The site on this target is a patchwork. Two helices and a neighbouring strand bring small greasy surfaces, such as Ala9, Leu51, Leu55 and Ile68, right up against charged groups of both signs: Arg15, Arg48 and Arg59 beside Glu52, Asp53, Asp66 and Asp70. A binder must cover the greasy parts without burying unpaired polar groups, and must meet each charge with a suitable partner. A side chain that suits one spot may be a poor choice a few ångströms away.

The target is the catalytic subunit of molybdopterin synthase, from unclassified Desulfobacterales, an enzyme of molybdenum cofactor synthesis. The binder is a nanobody, numbered sequentially along its chain. All structures and binding effects described here were computed; none was measured.

Target sequence: MDPASMIHAIKQDPRYPECGMILCHNGVVRGRSLSGRPVSALDVKVDRNRLEDILAEQRQRPGIIDIIADIREGLLQQGEDIMVVVIAGSTRKKALPVLSEVIDRIKKEVVNETEYFG

Starting nanobody, the first working design: EVQLVESGGGLVEAGGSLRLSCVASGLTDSISAMAWFRQVPGQEREFVSHISRRGTYTYYADSVKGRFTISRDNAKNAMYLQMNELKPDDTAVYYCAASVVPGRGLSLSFLYSFWGQGTQVTVSS

Modelled complex:
């Protein structure tokens, strides 16, 4: 599901009047690893139960209306989307730290990535 | 792919009760939220209720709150809708829906990737 569709879903939610901002993270397969090696593909495995637990926990933080996430699984080519995470929040001050933590926890605890080079 | 099959529809008198069931098959590990929608011919599909993957979060349209109860049994890959105090206005085709996208209380049909064929509920006065 693309970022525009997920943002549209937030705007149609009955809770939207409480929303002061929508934040979106769109992770994609880089052409080079963090060490600089050319990446040809990325294999992604997703722990769906852990994702649900993290999002449920983070939704309880002050000023968070909802968090929705779509993470692709399987073999992805350079330039393809890995994930889209959207946060609806009351203010920027409350929502930005939550997005940062959600992404960090997804990368550490939810996804397992294997890079293929050359 | 996921297949959803509804059952339990029928004719019931106003004030009565009915229990709908939805059984999922196929690649069910990908399912996150499940929901019930309903549709009257000539009208847009209407959100009824939503339940999270673990069954711990539920959300109801105002028109059914207090009368309908959604539940889920992941061991059976099943979802249920207990409908009490039925009214003629509840007459519709009821659809089971499933999503791969976790969210809380989202009522938009395009968030749901898989749909059943529907089951008719008719409430007579």
């Amino acid at each position: 599901m693309d970022p525009a569709s997920m943002i549209h879903a937030i705007k149609q939610d009955p809770r939207y009047p409480e929303c002061g901002m929508i934040l979106c993270h769109n992770g994609v397969v880089r052409g080079r690893s963090l060490s600089g090696r050319p990446v040809s593909a990325l294999d992604v495995k997703v722990d769906r139960n852990r994702l649900e637990d993290i999002l449920a926990e983070q939704r309880q933080r002050p000023g968070i209306i909802d968090i929705i996430a779509d993470i692709r699984e399987g073999l992805l080519q350079q330039g393809e989307d890995i994930m889209v995470v959207v946060i609806a929040g009351s203010t920027r001050k409350k929502a930005l730290p939550v997005l940062s933590e959600v992404i960090d926890r997804i990368k550490k605890e939810v996804v397992n990535e294997t890079e293929y080079f050359g | 792919e996921v297949q959803l099959v509804e059952s339990g529809g029928g004719l019931v008198e106003a004030g009565g009760s009915l229990r709908l069931s939805c059984v999922a098959s196929g690649l069910t590990d990908s399912i996150s939220a499940m929901a019930w929608f309903r549709q009257v011919p000539g009208q847009e599909r209407e959100f009824v209720s939503h339940i999270s993957r673990r069954g711990t979060y539920t959300y109801y349209a105002d028109s059914v709150k207090g009368r309908f109860t959604i539940s889920r049994d992941n061991a059976k890959n099943a979802m249920y809708l207990q409908m009490n105090e039925l009214k003629p206005d509840d007459t519709a085709v009821y659809y089971c829906a499933a999503s791969v996208v976790p969210g809380r209380g989202l009522s938009l049909s395009f968030l749901y990737s898989f749909w059943g064929q529907g089951t008719q509920v008719t409430v007579s006065s």

Each candidate below was compared with the working design of its moment. Try to guess each result before reading on.

## Candidate 1: F110S

The replacement was at Phe110 in CDR3, whose aromatic ring packed against the target's Met1, Ser5, His8 and Ala9. Serine is small and polar. Predicted binding was unchanged, so the working design stayed as it was. The model did not place the serine reliably, and the contacts do not explain why losing so large a ring cost nothing.

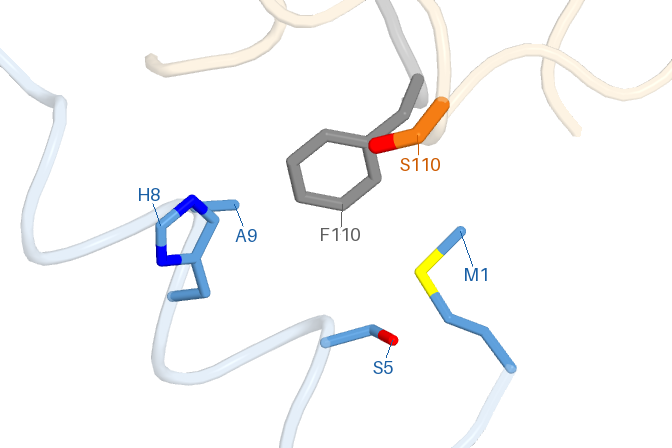
F110S, with the old side chain in gray, the new one in orange and the target's Met1, Ser5, His8 and Ala9 in blue. Each close-up shows one of several predicted models, with close polar atoms joined by dashes; the text goes by what most predictions agree on, which may be fewer bonds.

## Candidate 2: F110G

The same phenylalanine, with the same four target neighbours, was replaced by glycine, which has no side chain at all. This candidate was predicted to diminish binding and was set aside. No dependable position emerged for the new residue. Since serine was tolerated here, the lost ring alone is not a sufficient reason; glycine's extra backbone flexibility may have contributed.

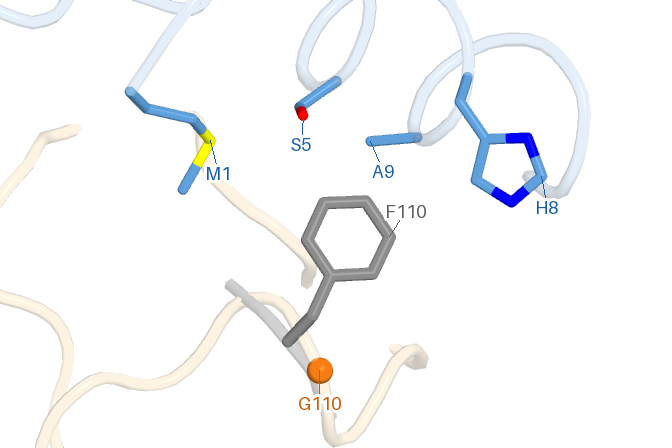
F110G laid onto the earlier design's pose, with the target's Met1, Ser5, His8 and Ala9.

## Candidate 3: F110Q

Here Phe110 gave way to glutamine, which is long like phenylalanine but polar, at the same contact with Met1, Ser5, His8 and Ala9 of the target. Predicted binding was reduced, and the working design was kept. The glutamine's contacts could not be modelled with confidence. Possibly its bulkier polar group was harder to accommodate beside Met1 and Ala9 than serine's small one.

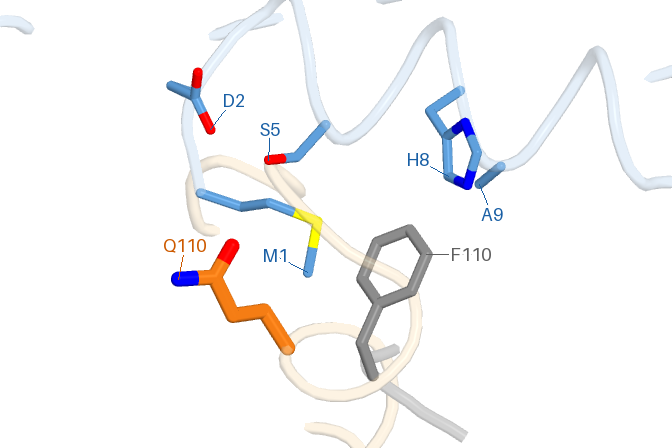
F110Q laid onto the earlier design's pose, with the target's Met1, Asp2, Ser5, His8 and Ala9.

## Candidate 4: Y59K

Tyr59 in CDR2 sat at the rim of the interface, making only slight contact with the target's Pro14. Lysine exchanged its aromatic ring for a flexible, positively charged chain. The candidate was predicted to diminish binding and was not carried forward. The lysine's placement was uncertain, but its added positive charge may have been unwelcome near Arg15, the target residue next to Pro14.

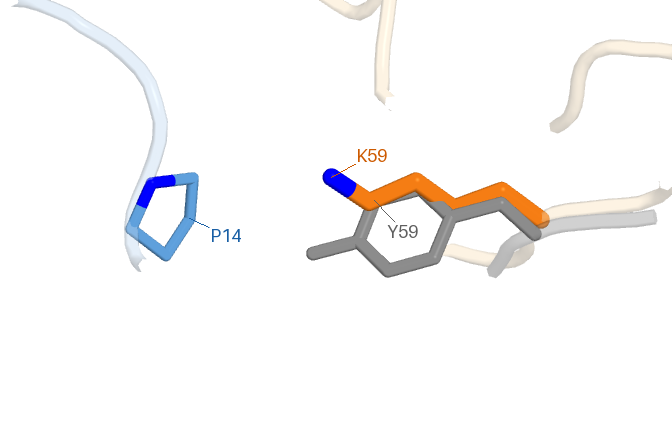
Y59K, with the target's Pro14.

## Candidate 5: R53Q

Arg53 in CDR2 packed on the target's Arg48 and Glu52 and hydrogen-bonded to Asn49. Glutamine kept some hydrogen-bonding ability but gave up the charge and some length. Predicted binding was reduced, so the arginine remained. Where the glutamine would settle was unclear; a likely reason for the loss is that a positive charge beside the acidic Glu52 had disappeared.

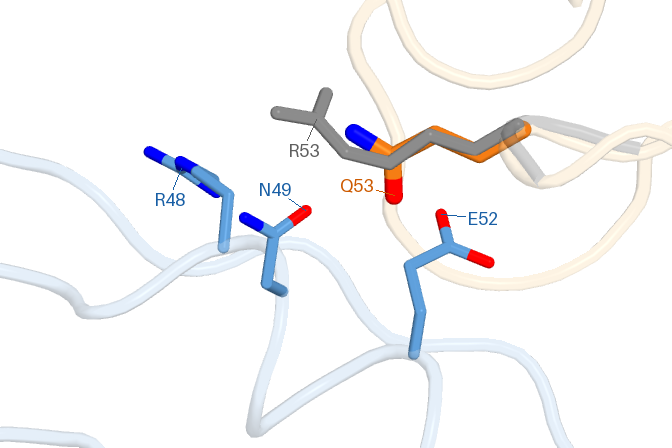
R53Q laid onto the earlier design's pose, with the target's Arg48, Asn49 and Glu52.

## Candidate 6: Y59N

This replacement returned to Tyr59 and its light touch on the target's Pro14, this time with asparagine, which is polar, small and neutral. Against the working design, predicted binding was unchanged, and the tyrosine was retained. The asparagine held no steady contact with the target, while the binder's Arg104 gained packing on Asp66. The ring at this edge thus seems dispensable, which fits the idea that lysine's charge, not the missing ring, was the trouble.

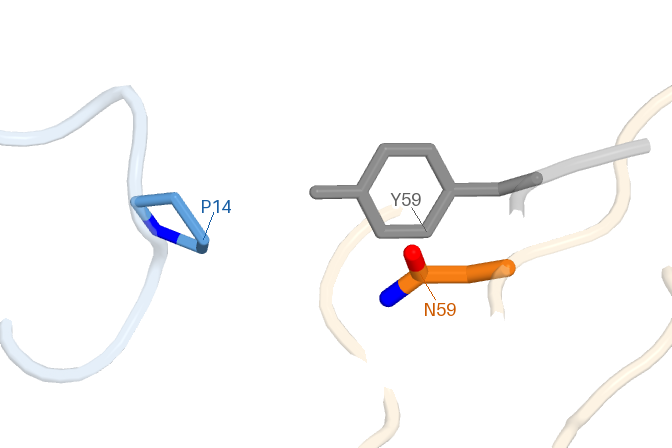
Y59N, with the target's Pro14.

## Candidate 7: R104K

Arg104 in CDR3 was busy. It packed on the target's Arg59, its side chain hydrogen-bonded to the backbone of Ile65, and its own backbone hydrogen-bonded to Asp66. It also lay near Arg15, a like charge. Lysine preserved the positive charge. Even so, the candidate was predicted to diminish binding, and it was dropped. The new side chain had no trustworthy position, but lysine has fewer hydrogen-bonding groups than arginine, so charge alone was probably not enough.

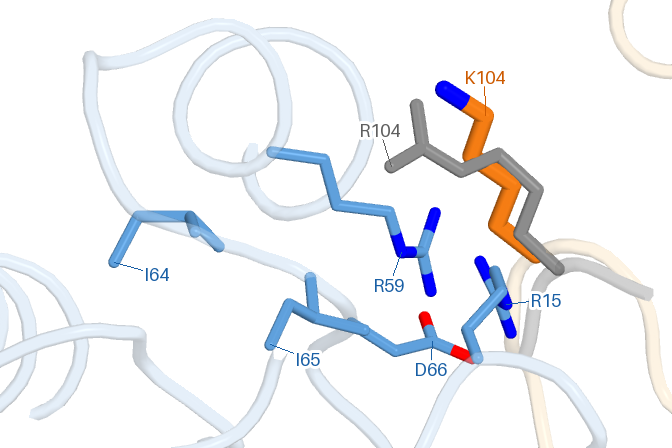
R104K, with the target's Arg15, Arg59, Ile64, Ile65 and Asp66.

## Candidate 8: S32E

Ser32 in CDR1 formed a hydrogen bond with the target's Glu52. The replacement, glutamate, is larger and negatively charged. Predicted binding was reduced, and serine kept its place. The model gave no firm contacts for the glutamate, though repulsion between it and Glu52, two like charges, is a plausible cause.

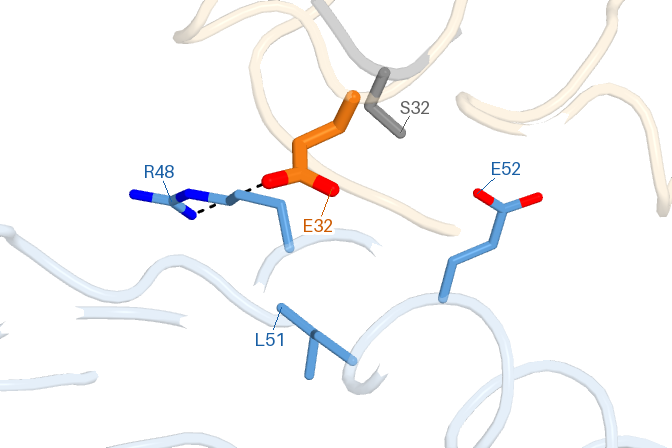
S32E, with the target's Arg48, Leu51 and Glu52.

## Candidate 9: V101L

Val101 in CDR3 packed on the target's Ile68 and Asp70. Leucine is also nonpolar but slightly larger. This replacement was predicted to boost binding, and it became part of the working design. Leu101 kept both contacts and added packing on Met1, so greater nonpolar coverage is the likely benefit. It outweighed the loss of the hydrogen bond between the binder's Ser32 and Glu52.

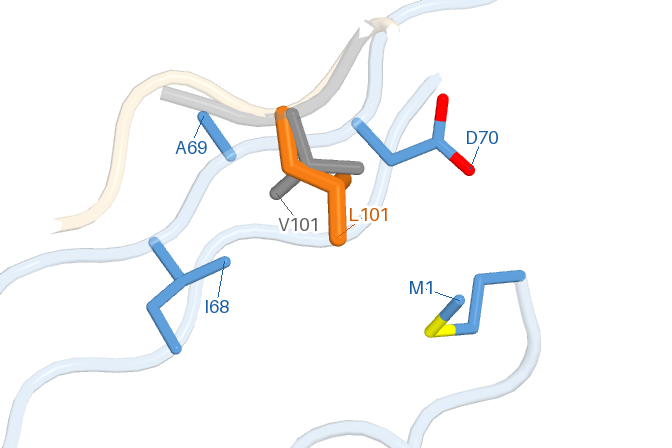
V101L, with the target's Met1, Ile68, Ala69 and Asp70.

## Candidate 10: R104L

With Leu101 now in place, Arg104 still packed on the target's Arg59, near the like charges of Arg59 and Arg15, and still bonded to Ile65 and Asp66. Leucine removed its charge and its side-chain hydrogen bonding together. Predicted binding was reduced, so Arg104 stayed. The whole pose shifted: Leu104 kept only a backbone hydrogen bond to Arg59, and the binder's Arg53 lost its packing on Arg48 and Glu52. Tyr57 gained contacts with Asp53 and Ala56, and Arg54 gained packing on Asn49, but these did not compensate. A nonpolar side chain probably could not replace arginine's polar contacts.

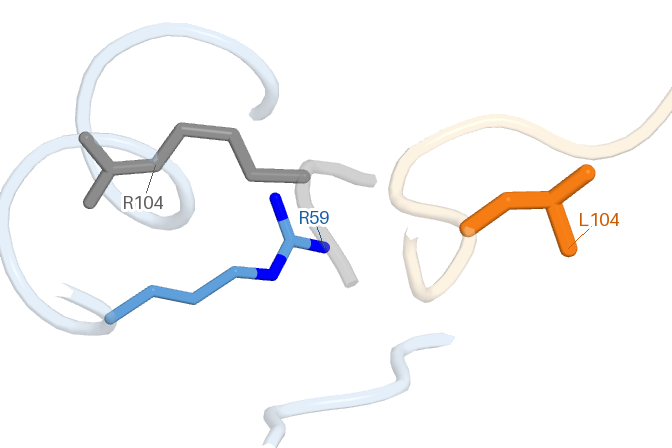
R104L, with the old binder laid onto the new pose and the target's Arg59.

## Candidate 11: R54F

Arg54 in CDR2 formed a salt bridge with the target's Asp53. Phenylalanine offered a large aromatic ring and no charge. The candidate was predicted to diminish binding greatly, and the arginine was kept. The ring could not be placed with confidence, but the likeliest reason is plain: Asp53 lost its oppositely charged partner.

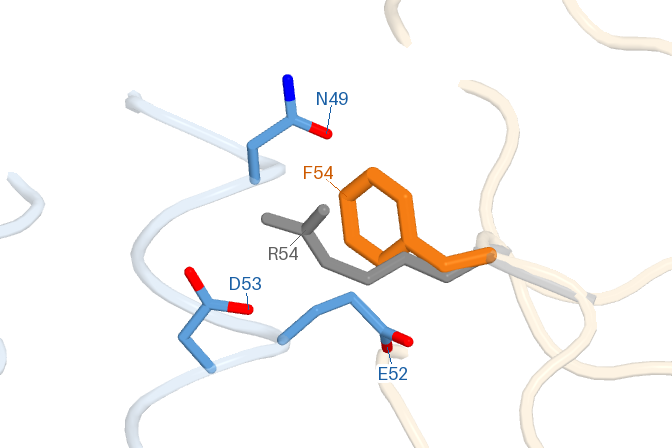
R54F laid onto the earlier design's pose, with the target's Asn49, Glu52 and Asp53.

## Candidate 12: D29N

Asp29 in CDR1 only grazed the target's Arg48. Asparagine is nearly the same size but neutral. Predicted binding was unchanged, and the working design continued with aspartate. Asn29 made the same slight contact, suggesting that the charge did little at this distance.

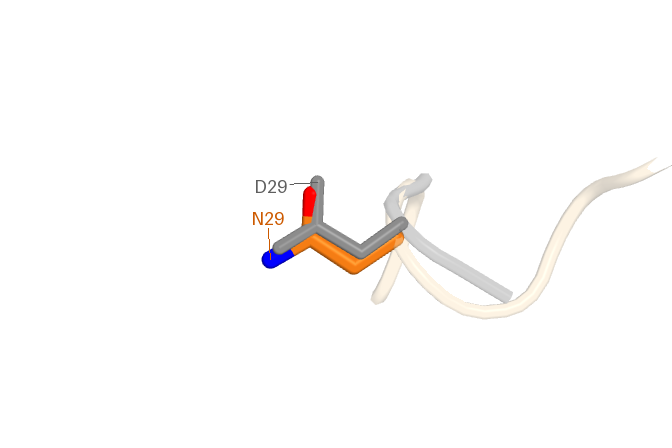
D29N, where no target residue is close enough to be drawn.

## Candidate 13: G103K

Gly103 in CDR3 lay lightly against the target's Arg59, Asp66, Ile67 and Ile68. Lysine put a long, charged side chain where there had been none. Predicted binding was greatly reduced, and glycine remained. The lysine found no reliable position, perhaps because there was little room for its bulk so close to the target.

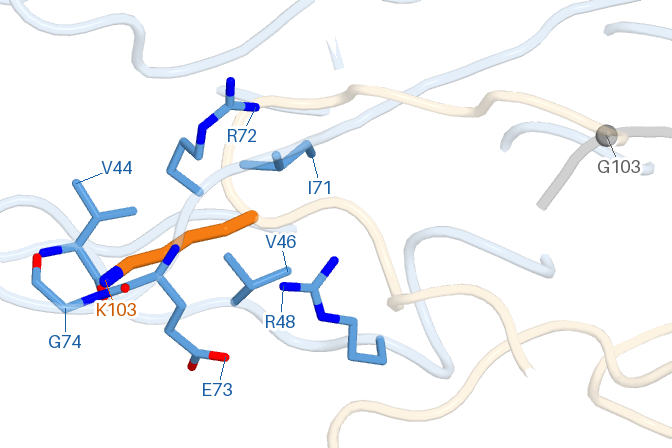
G103K laid onto the earlier design's pose, with the target's Val44, Val46, Arg48, Ile71, Arg72, Glu73 and Gly74.

## Candidate 14: P102S

Pro102 in CDR3 packed on the target's Leu51, Leu55 and Ala69, and its backbone hydrogen-bonded to Arg59. Serine is smaller and polar. It was predicted to diminish binding by a large margin and went no further. Its contacts were left unresolved, but a polar group is a poor match for that greasy trio.

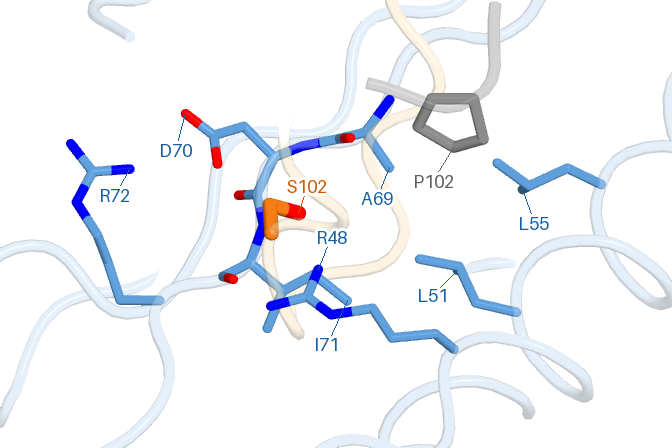
P102S laid onto the earlier design's pose, with the target's Arg48, Leu51, Leu55, Ala69, Asp70, Ile71 and Arg72.

## Candidate 15: L111P

Leu111 in CDR3 packed on the target's Met1 and Ala9. Proline is nonpolar too, but compact and rigid. Predicted binding fell sharply, and leucine was retained. No settled pose was found for the proline; its stiff ring probably could not reproduce leucine's reach.

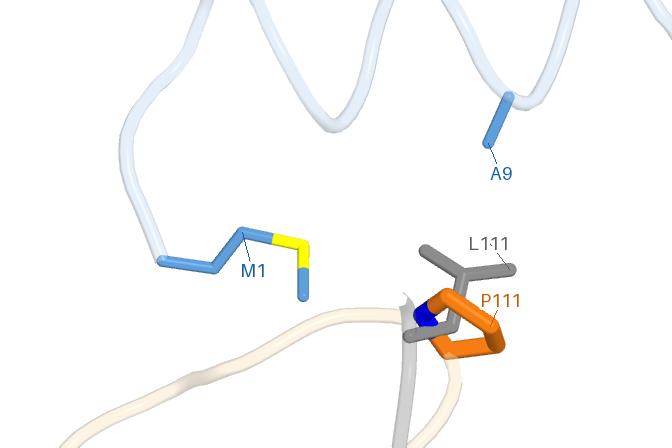
L111P laid onto the earlier design's pose, with the target's Met1 and Ala9.

## Candidate 16: P102V

Position 102 came up again, with proline still packed on Leu51, Leu55 and Ala69 of the target and its backbone bonded to Arg59. Valine is nonpolar and branched. This replacement was predicted to boost binding greatly, and it entered the working design. Val102 packed on Leu51, Glu52 and Leu55 and formed a backbone-to-backbone hydrogen bond with Ala69. Elsewhere, the binder's Arg54 gained packing and a backbone hydrogen bond at Glu52, while Arg53 lost its packing there and Arg104 lost its backbone bond to Asp66. Valine probably succeeded where serine did not because it stayed nonpolar.

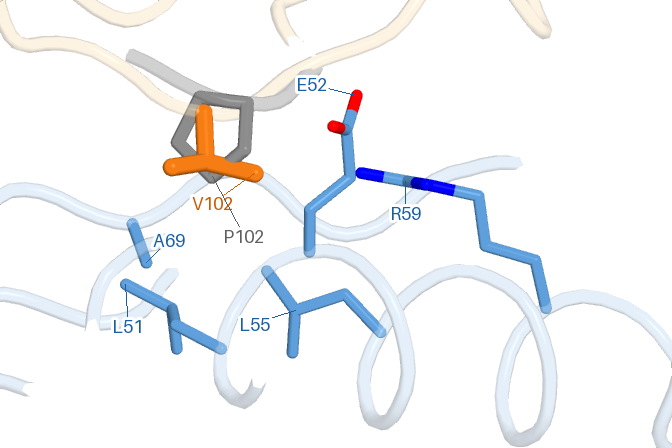
P102V, with the target's Leu51, Glu52, Leu55, Arg59 and Ala69.

## Candidate 17: G105S

Gly105 in CDR3 had no steady contact with the target. Serine added a small hydroxyl group. Predicted binding was improved by a wide margin, and Ser105 was carried forward. It hydrogen-bonded to the target's Asp13, Arg15 and Asp66, packed on Asp13, and formed a backbone hydrogen bond to Asp66. Arg104 regained its own backbone bond to Asp66 and moved away from the like charge of Arg15, though it lost its bond to Ile65. A small polar group among charged neighbours is the likely gain.

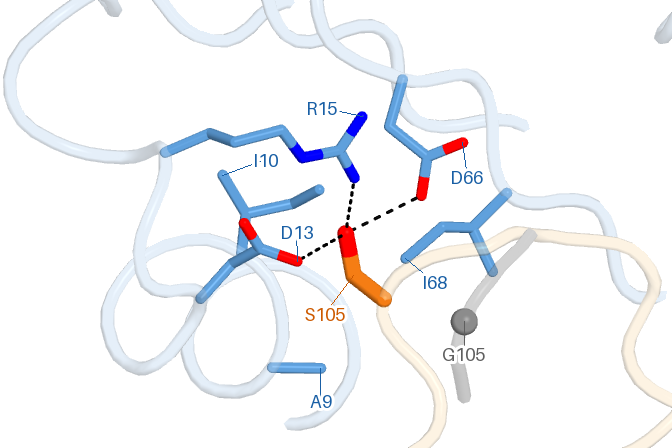
G105S, with the old binder laid onto the new pose and the target's Ala9, Ile10, Asp13, Arg15, Asp66 and Ile68.

## Candidate 18: L111V

By this stage Leu111 packed on the target's Ala9 alone. Valine is also nonpolar, but shorter. The candidate was predicted to diminish binding greatly, leaving the working design with leucine. Valine's position was not resolved, but its shorter reach may explain the loss, as with proline.

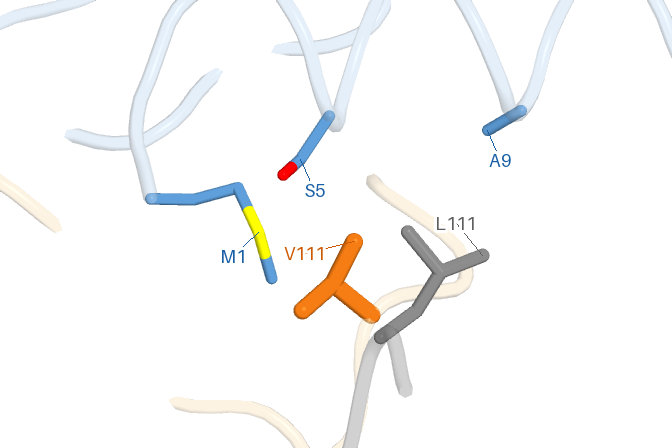
L111V laid onto the earlier design's pose, with the target's Met1, Ser5 and Ala9.

## The best design and what the site wants

The overall best was the working design carrying V101L, P102V and G105S, predicted to bind far better than the starting nanobody.

Final nanobody: EVQLVESGGGLVEAGGSLRLSCVASGLTDSISAMAWFRQVPGQEREFVSHISRRGTYTYYADSVKGRFTISRDNAKNAMYLQMNELKPDDTAVYYCAASVLVGRSLSLSFLYSFWGQGTQVTVSS

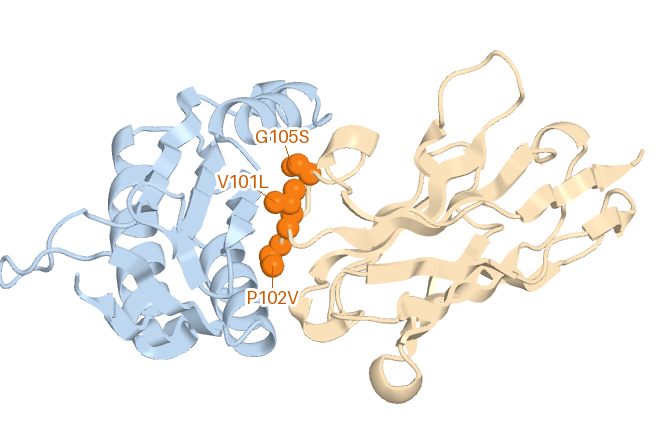
The whole final complex, with the target in pale blue, the binder in pale orange and the side chains that differ from the start as orange spheres.

The predictions favor a binder that meets this target mainly through CDR3, with support from CDR2. At 101, 102 and 111 they favor nonpolar side chains of the right shape: leucine over valine at 101, valine over proline and serine at 102, and leucine over valine and proline at 111. Being greasy is not enough; fit matters too.

Arginine is favored at 53, 54 and 104, near the target's Glu52, Asp53 and Asp66. At 104, neither lysine's charge nor leucine's bulk was an adequate substitute. Serine is favored over glycine at 105, where it can reach Asp13, Arg15 and Asp66.

The predictions warn against a negative charge at 32, near Glu52, a lysine at 59, near Pro14, and a lysine in place of Gly103. Position 29 accepted either aspartate or asparagine, and 59 tolerated a neutral change. Position 110 remains a puzzle: phenylalanine and serine came out level, while glycine and glutamine were worse, so no simple rule about size or polarity holds there.